The site on this DUF5678 domain-containing protein from Chloroflexota posed a mixed chemical problem. Aliphatic and aromatic side chains, including a tryptophan at the very end of the chain, lay among charged groups and exposed backbone. A binder had to cover the greasy surfaces while giving the polar groups partners in place of water. Every structure and outcome described here was computed, and none came from a binding experiment.

Target sequence: MYDIAERAEFIAKGQKVYEKLKGELEPAHEGEIVAIHPQSGDHFLGKSLNVADEKAFAKYPDQWLYFVRIGSPEATLPLKTW

Starting minibinder, 88 residues: MSKLEIIKEKIIEKLLKFLKEKGLLKVSEEIINNPLVGEDEMVFALDIAIGKDENGNPIFEDMPFIIDENSSPDEIVKRKIKAIIALQ

The predicted pose of the binder on its target:
């Protein structure tokens, strides 16, 4: 698991990716979950957390992912979904 | 028990058999409460003692799980076992 500083850096990087996508995602996908892979900038959409995770895992297995509800970016979940 | 709790318990049961076989230990388990987790979903984490470092201190890995009512315990455990072996 990441230490406190690494976790904060990961979260900040994930948030930066979300801010770049915000204009695209918030008009059409409000309330949905996006899984963000901060290292690549890729994102994966799902109507639920598990669906977003399954899509992200298919491309980035065993990676830390930054999950956020579109339109409610204060609610986040950084998780390695092995 | 709810369907999600049954699925969780099946996953843990199968994983414990593998851990005992490898001389590894489950240290703890925790349900993760987060606003992103839907009503038909559960996130839980297991803390696993997977060995010792150079100084003899135990090495712990925190292993999270995301499940829903359609999750297959066998497939999830298969993936987690593969990941544990990769850490060895």
């Amino acid at each position: 698991m990441y230490d406190i500083a690494e976790r904060a850096e990961f979260i900040a990087k994930g948030q930066k990716v979300y801010e770049k996508l915000k204009g695209e995602l918030e008009p059409a996908h409000e309330g949905e979950i996006v899984a963000i892979h901060p290292q690549s900038g890729d994102h994966f959409l799902g109507k639920s957390l598990n669906v977003a995770d399954e899509k992200a895992f298919a491309k980035y297995p065993d990676q830390w992912l930054y999950f956020v509800r579109i339109g409610s970016p204060e609610a986040t979940l950084p998780l390695k979904t092995w | 028990m709810s369907k999600l709790e049954i699925i969780k318990e099946k996953i843990i049961e199968k994983l414990l058999k593998f851990l005992k076989e490898k001389g590894l230990l489950k240290v703890s388990e925790e349900i993760i409460n987060n606003p992103l987790v839907g009503e038909d979903e559960m996130v839980f984490a297991l803390d696993i003692a997977i060995g010792k470092d150079e100084n003899g201190n135990p090495i712990f890995e925190d292993m999270p799980f995301i499940i829903d009512e359609n999750s297959s315990p066998d497939e999830i455990v298969k993936r987690k076992i593969k990941a544990i072996i990769a850490l060895q």

In the starting model, a binder loop set Leu36 against the target's Ile33, Phe67, Val68, Arg69, Thr76 and Leu77. Binder Asn34 hydrogen-bonded to the backbone of target Thr76, and binder Glu41 to that of target Leu49 and Asn50. The binder's third strand laid Pro64 and Ile66 against target Leu79, and joined the second helix in surrounding target Trp82. All swaps below were in the binder, each mutant being built on the running best and compared with it.

## Mutant 1: positions 34, 64, 79 and 80

Asn34→Ile, Pro64→Leu, Arg79→Met and Lys80→Met together ranked far worse than the start. The mutant could not be placed reliably on the target, so its contacts were unknown. The swaps removed the side chains that had hydrogen-bonded to the backbone of target Thr76 and Trp82, a plausible cost, but no single swap could be blamed.

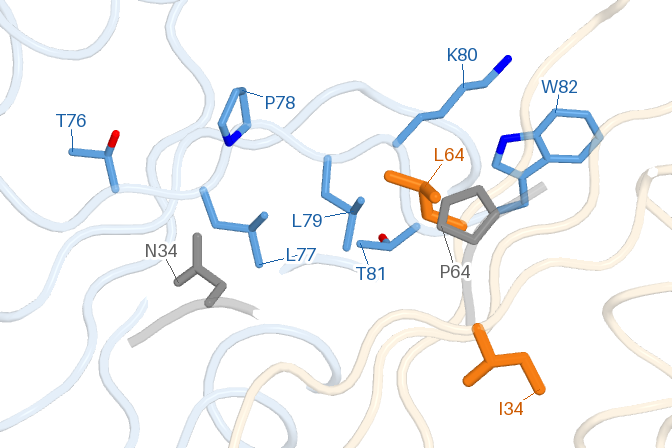
Pro64→Leu and Asn34→Ile laid onto the earlier pose beside target residues Thr76 to Trp82, with old side chains gray, new ones orange and target residues blue. Here and below, any dashes link polar atoms that lie close in one sampled model; only those that persist from model to model count as bonds in the text.

## Mutant 2: positions 34 and 79

Pairing Asn34→Met with Arg79→Val gave a large predicted loss. Again no trustworthy pose emerged. Methionine could not donate asparagine's hydrogen bond to target Thr76, and valine may have been too short to reach target Phe57, but these possibilities were not separated.

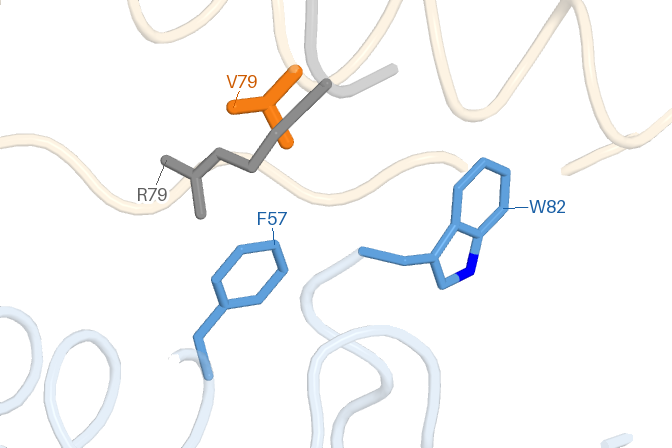
Arg79→Val with target Phe57 and Trp82.

## Mutant 3: positions 43, 63, 68 and 79

With Val43→Ile, Met63→Val, Asp68→Ser and Arg79→Leu, predicted binding was reduced. Ile43 made fuller contact with target Leu49, and Val63 still met target Trp82. However, Ser68 lost the aspartate's hydrogen bond to target Asn50, and the new leucine did not hold target Phe57. Those losses may have outweighed the extra hydrophobic contact.

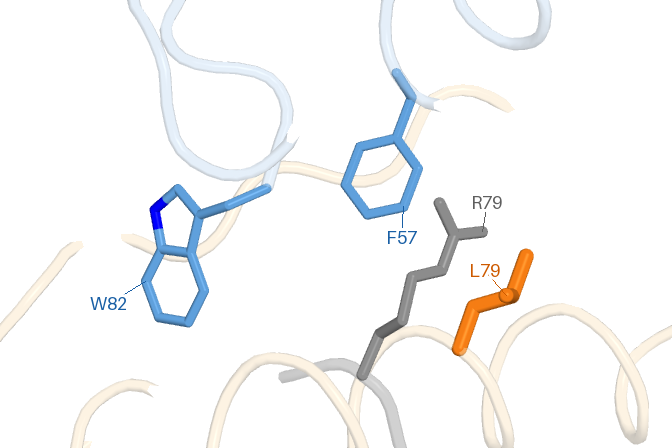
Arg79→Leu with target Phe57 and Trp82.

## Mutant 4: positions 61 and 79

Glu61→Val and Arg79→Leu left predicted binding essentially unchanged. Valine lay against target Trp82 as glutamate had, and this time leucine kept the contact with target Phe57. The charged residues may have been contributing mainly their hydrocarbon stems, which aliphatic side chains could replace. The start remained the running best.

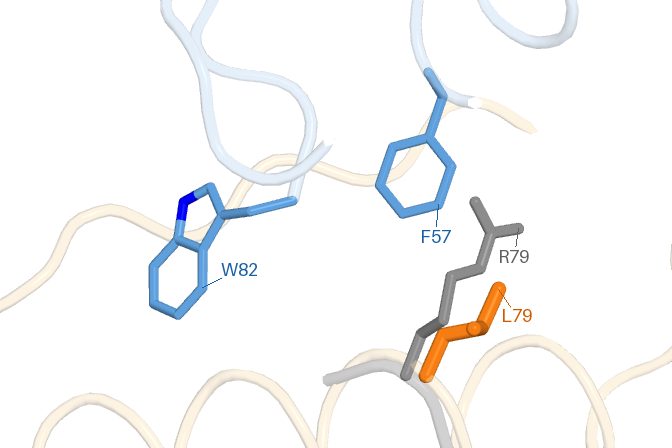
Target Phe57 and Trp82 shown with Arg79→Leu.

## Mutant 5: position 63

Met63→Ala ranked about level with the start. Even alanine reached target Trp82, which also gained a contact from binder Ile84 and a hydrogen bond from the backbone of binder Asp62, while binder Pro35 left target Ala75. Methionine's length therefore seemed dispensable, though the swap was not kept.

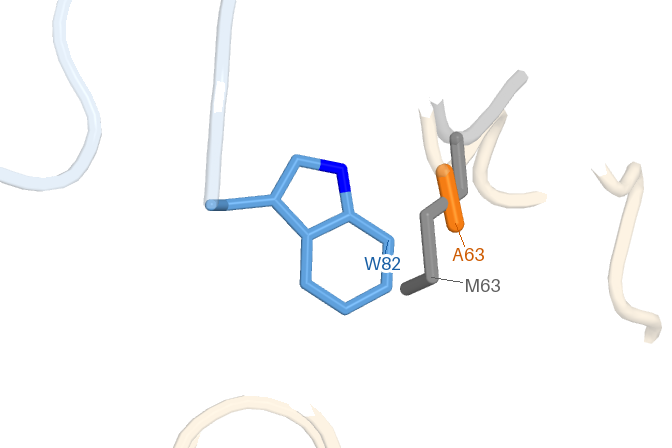
Met63→Ala beside target Trp82.

## Mutant 6: position 71

Ser71→Leu produced a predicted gain and became the running best. Both serine and leucine only grazed target Asn50, so local contacts did not explain it. Elsewhere, binder Glu41 gained a salt bridge to target Arg69. Binder Leu36 exchanged its packing against target Arg69 and Leu77 for Leu49, and its backbone replaced that of binder Pro35 in bonding to Arg69. The benefit may have been indirect.

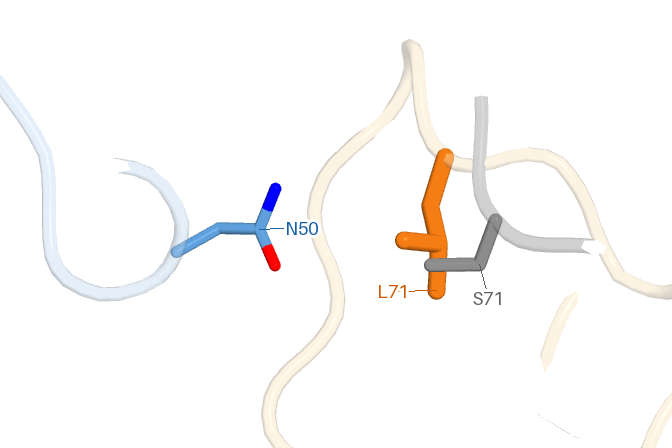
Ser71→Leu near target Asn50.

## Mutant 7: positions 8 and 47

Lys8→Arg with Asp47→Asn ranked better, and both were carried forward. Neither position, in the first helix and second strand respectively, touched the target consistently before or after. Removing a negative charge might have helped the binder's fold or overall electrostatics, but the contacts offered no explanation.

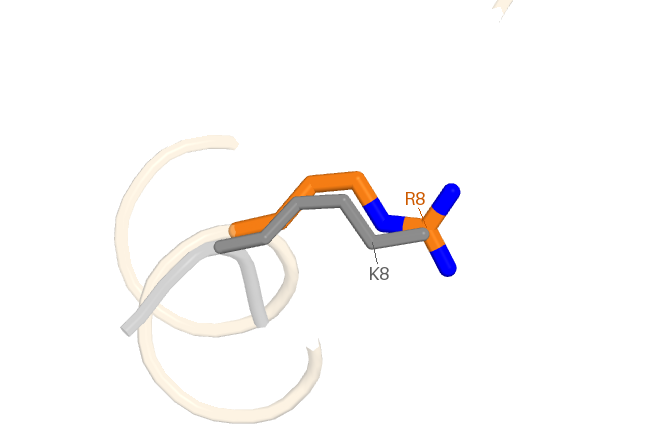
Lys8→Arg, with no target residue close enough to draw.

## Mutant 8: position 41

Glu41→Ile sharply reduced predicted binding. Glutamate had rested against target Leu49, hydrogen-bonded to its backbone and formed a salt bridge with target Arg69. Isoleucine merely leaned on target Asn50, and the contacts of binder Pro35 and Leu36 shifted. A carboxylate is a good partner for the free backbone amides near the start of a helix, and isoleucine's inability to accept a hydrogen bond probably mattered.

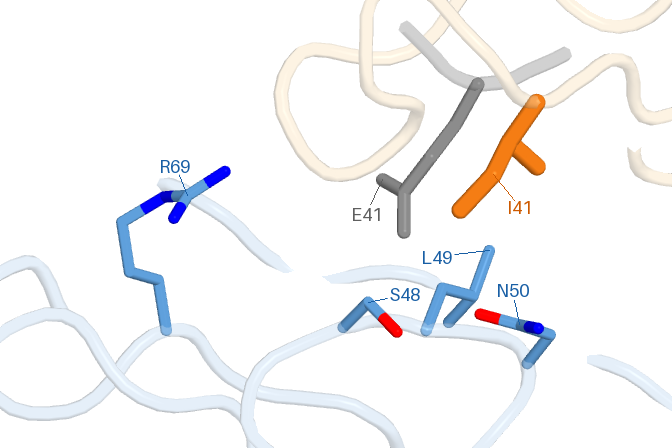
Glu41→Ile among target Ser48, Leu49, Asn50 and Arg69.

## Mutant 9: positions 21, 67, 71 and 80

After Glu21→Lys, Ile67→Val, Leu71→Thr and Lys80→Ala, predicted binding improved, and all four entered the running best. Lys21 stayed clear of the target, while Val67 and Thr71 only brushed target Asn50. Ala80 gave up lysine's hydrogen bond to the backbone of target Trp82 and most of its contact there.

Meanwhile binder Pro64 formed a main-chain hydrogen bond with the Trp82 backbone. Binder Glu41 lost its salt bridge but regained the backbone of target Asn50, and the bond to target Arg69 passed from binder Leu36 back to Pro35. The smaller residue at 80 may have let the target's tail settle against the third strand, although no swap was isolated.

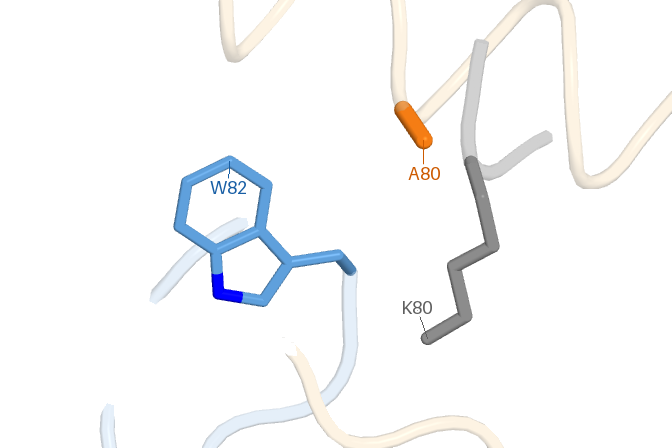
Lys80→Ala beside target Trp82.

## Mutant 10: position 79

On its own, Arg79→Leu ranked worse. By now the arginine both lay against target Phe57 and hydrogen-bonded to the backbone of target Trp82, whereas leucine scarcely reached either. Binder Asp62 and Ile84 also lost their hold on Trp82. The same swap had been tolerated in mutant 4, perhaps because arginine had not yet acquired this polar role, which binder Lys80 then filled.

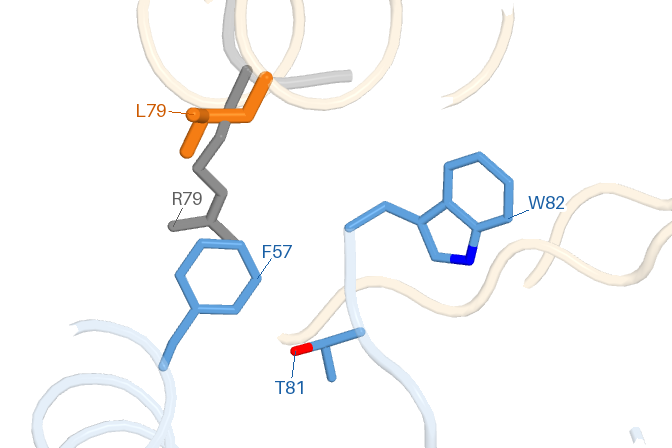
Arg79→Leu with target Phe57, Thr81 and Trp82.

## Mutant 11: phenylalanine at 36

Leu36→Phe brought a large predicted loss. The ring kept all of leucine's neighbours and added target Leu49, and its backbone bonded to target Arg69. Yet binder Asn34 came away from target Thr76 and Leu77, and binder Ile84 from target Trp82. The pocket seemed to admit the larger ring only at the expense of the surrounding fit.

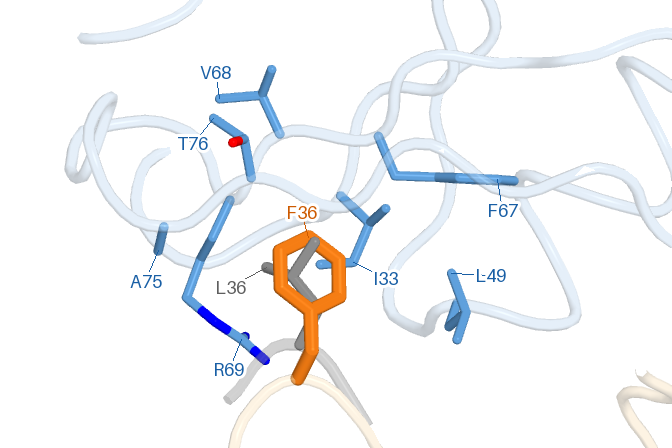
Leu36→Phe among target Ile33, Leu49, Phe67, Val68, Arg69, Ala75 and Thr76.

## Mutant 12: arginine at 36

The Leu36→Arg mutant ranked far worse. Arginine abandoned most of the pocket, making a salt bridge with target Glu74 and retaining contact with Ala75, while binder Val37 moved against target Ala75, Thr76 and Leu77. Farther off, binder Pro64 lost its bond to target Trp82, and binder Arg79 left target Phe57. The cost of burying a charge probably displaced the loop, and the salt bridge did not appear to compensate.

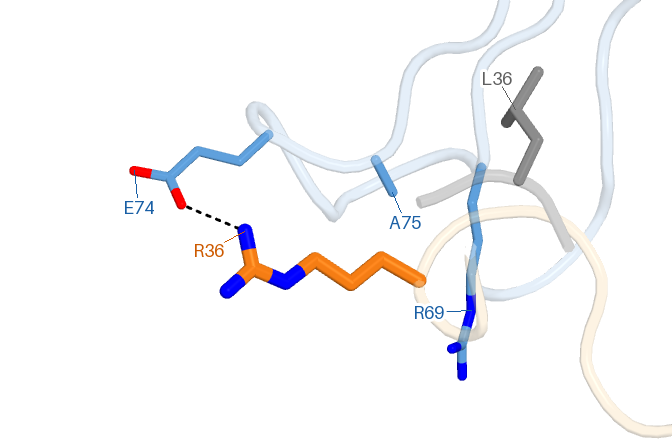
Leu36→Arg with target Arg69, Glu74 and Ala75, the old binder laid onto the new pose.

## Mutant 13: positions 46, 75, 80 and 85

Combining Leu46→Val, Glu75→Asp, Ala80→Lys and Ile85→Glu greatly reduced predicted binding. Of these, only the restored lysine met the target, at Trp82. Binder Arg79 gained a salt bridge to target Asp53, but Trp82 lost its main-chain bond with binder Pro64 and its contact with binder Phe65. Crowding by lysine was one possible cause, and a weakening of the binder's own fold by the other swaps was another.

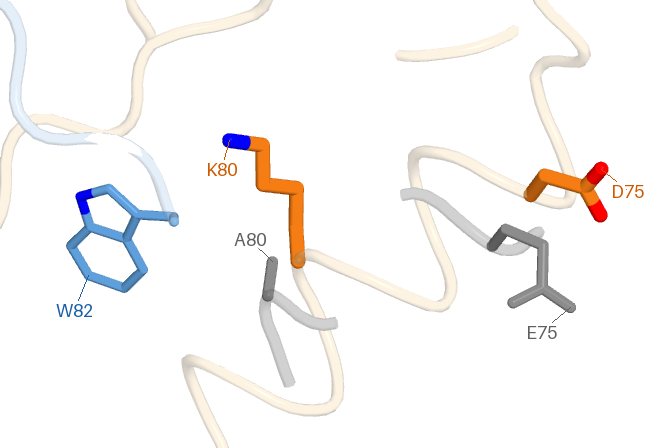
Ala80→Lys and Glu75→Asp with target Trp82.

## Mutant 14: positions 34, 63, 84 and 87

Asn34→Val, Met63→Leu, Ile84→Val and Leu87→Ala amounted to a large predicted loss. Val34 kept none of asparagine's contacts with target Thr76 and Leu77. Around target Trp82, Leu63 made only glancing contact, Val84 and Ala87 fell out of reach, and binder Glu61 and Asp62 let go. New contacts there from binder Pro64 and Ala80 apparently did not make up for the thinner hydrophobic cover, though the change at 34 could also have contributed.

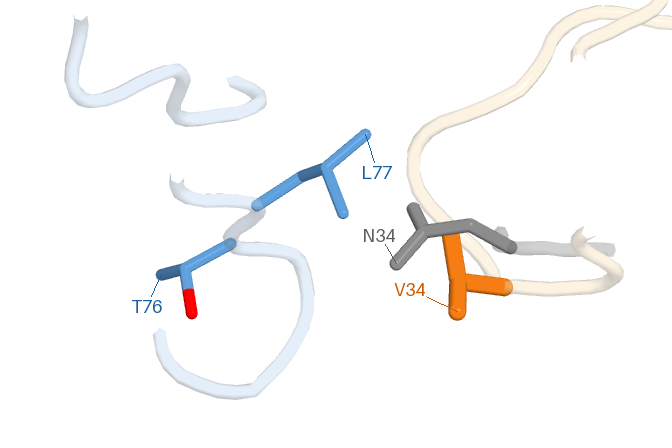
Asn34→Val beside target Thr76 and Leu77.

## Mutant 15: positions 62, 68, 80 and 87

The mutant carrying Asp62→Glu, Asp68→His, Ala80→Arg and Leu87→Thr ranked far worse. Histidine preserved the hydrogen bond to target Asn50, so the trouble more likely lay around target Trp82. Arg80 pressed against it, but Thr87 and binder Phe65 no longer did, and the backbone bonds from binder positions 62 and 64 disappeared. A long side chain at 80 again coincided with looser pairing of strand and tail.

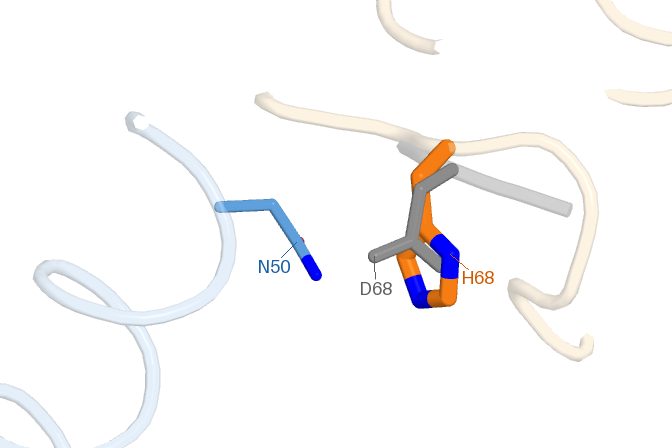
Asp68→His beside target Asn50.

## Mutant 16: position 43

Val43→Leu made no appreciable difference to predicted binding and was not kept. Valine had skimmed target Leu49 and Leu79, whereas leucine sat properly against Leu79. Binder Asn34 lost its hydrogen bond to target Thr76, so either the two changes offset each other or neither counted for much.

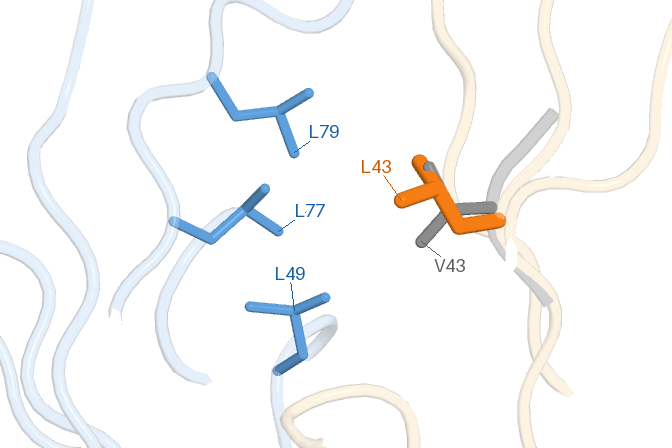
Val43→Leu with target Leu49, Leu77 and Leu79.

## Mutant 17: positions 61, 62, 78 and 80

With Glu61→Arg, Asp62→Glu, Lys78→Ser and Ala80→Lys, predicted binding fell steeply. Glu61 had formed a salt bridge with the target's Lys80, and arginine put a like charge there instead. Position 78 stayed off the interface. The binder's own restored Lys80 bonded to the backbone of target Trp82, but the backbone bonds from binder positions 62 and 64 were lost, as was binder Ile66's contact with target Thr81. Repulsion and a displaced tail could both have contributed.

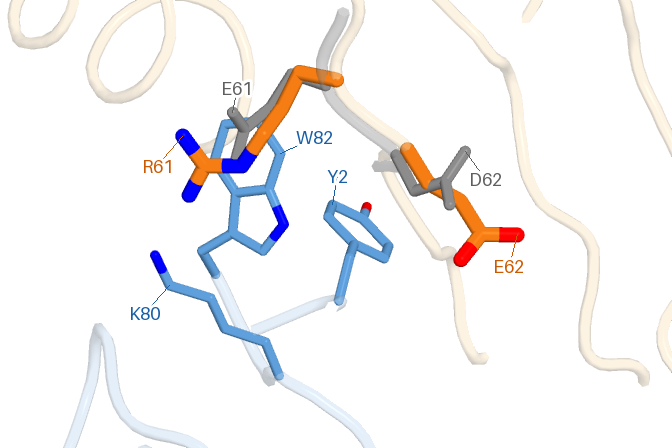
Glu61→Arg and Asp62→Glu with target Tyr2, Lys80 and Trp82.

## The resulting design

The overall best was mutant 9, which ranked far better than the start. It carried Lys8→Arg, Glu21→Lys, Asp47→Asn, Ile67→Val, Ser71→Thr (by way of leucine) and Lys80→Ala, and its interface was modelled with confidence.

Final sequence: MSKLEIIREKIIEKLLKFLKKKGLLKVSEEIINNPLVGEDEMVFALNIAIGKDENGNPIFEDMPFIVDENTSPDEIVKRAIKAIIALQ

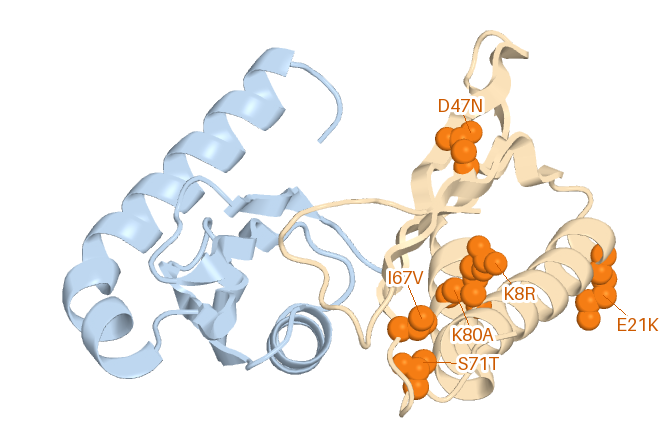
The whole final complex, with the target pale blue, the binder pale orange and side chains that differ from the start as orange spheres.

## What the target wanted

The clearest preferences came from single swaps. The predictions favored leucine at binder position 36, in the pocket by target Ile33 and Phe67, over a larger aromatic or a cation. They favored a hydrogen-bond acceptor, glutamate, at 41 facing the backbone of target Leu49 and Asn50. Once position 80 was alanine, they favored arginine at 79, spanning target Phe57 and the Trp82 backbone.

Combined swaps gave more tentative guidance. The best model paired the target's tail with the backbone of binder Asp62 and Pro64, laid binder Ile66 across target Leu49 and Leu79, and covered Trp82 with hydrophobic side chains at binder positions 63, 65, 83, 84 and 87. It kept binder Glu61 opposite target Lys80, with hydrogen-bonding side chains at 34 and 68. The predictions argued against a long side chain at binder position 80, a positive charge at 61, shorter residues at 84 and 87, and trading the polar groups at 41 and 79 for plain hydrocarbon.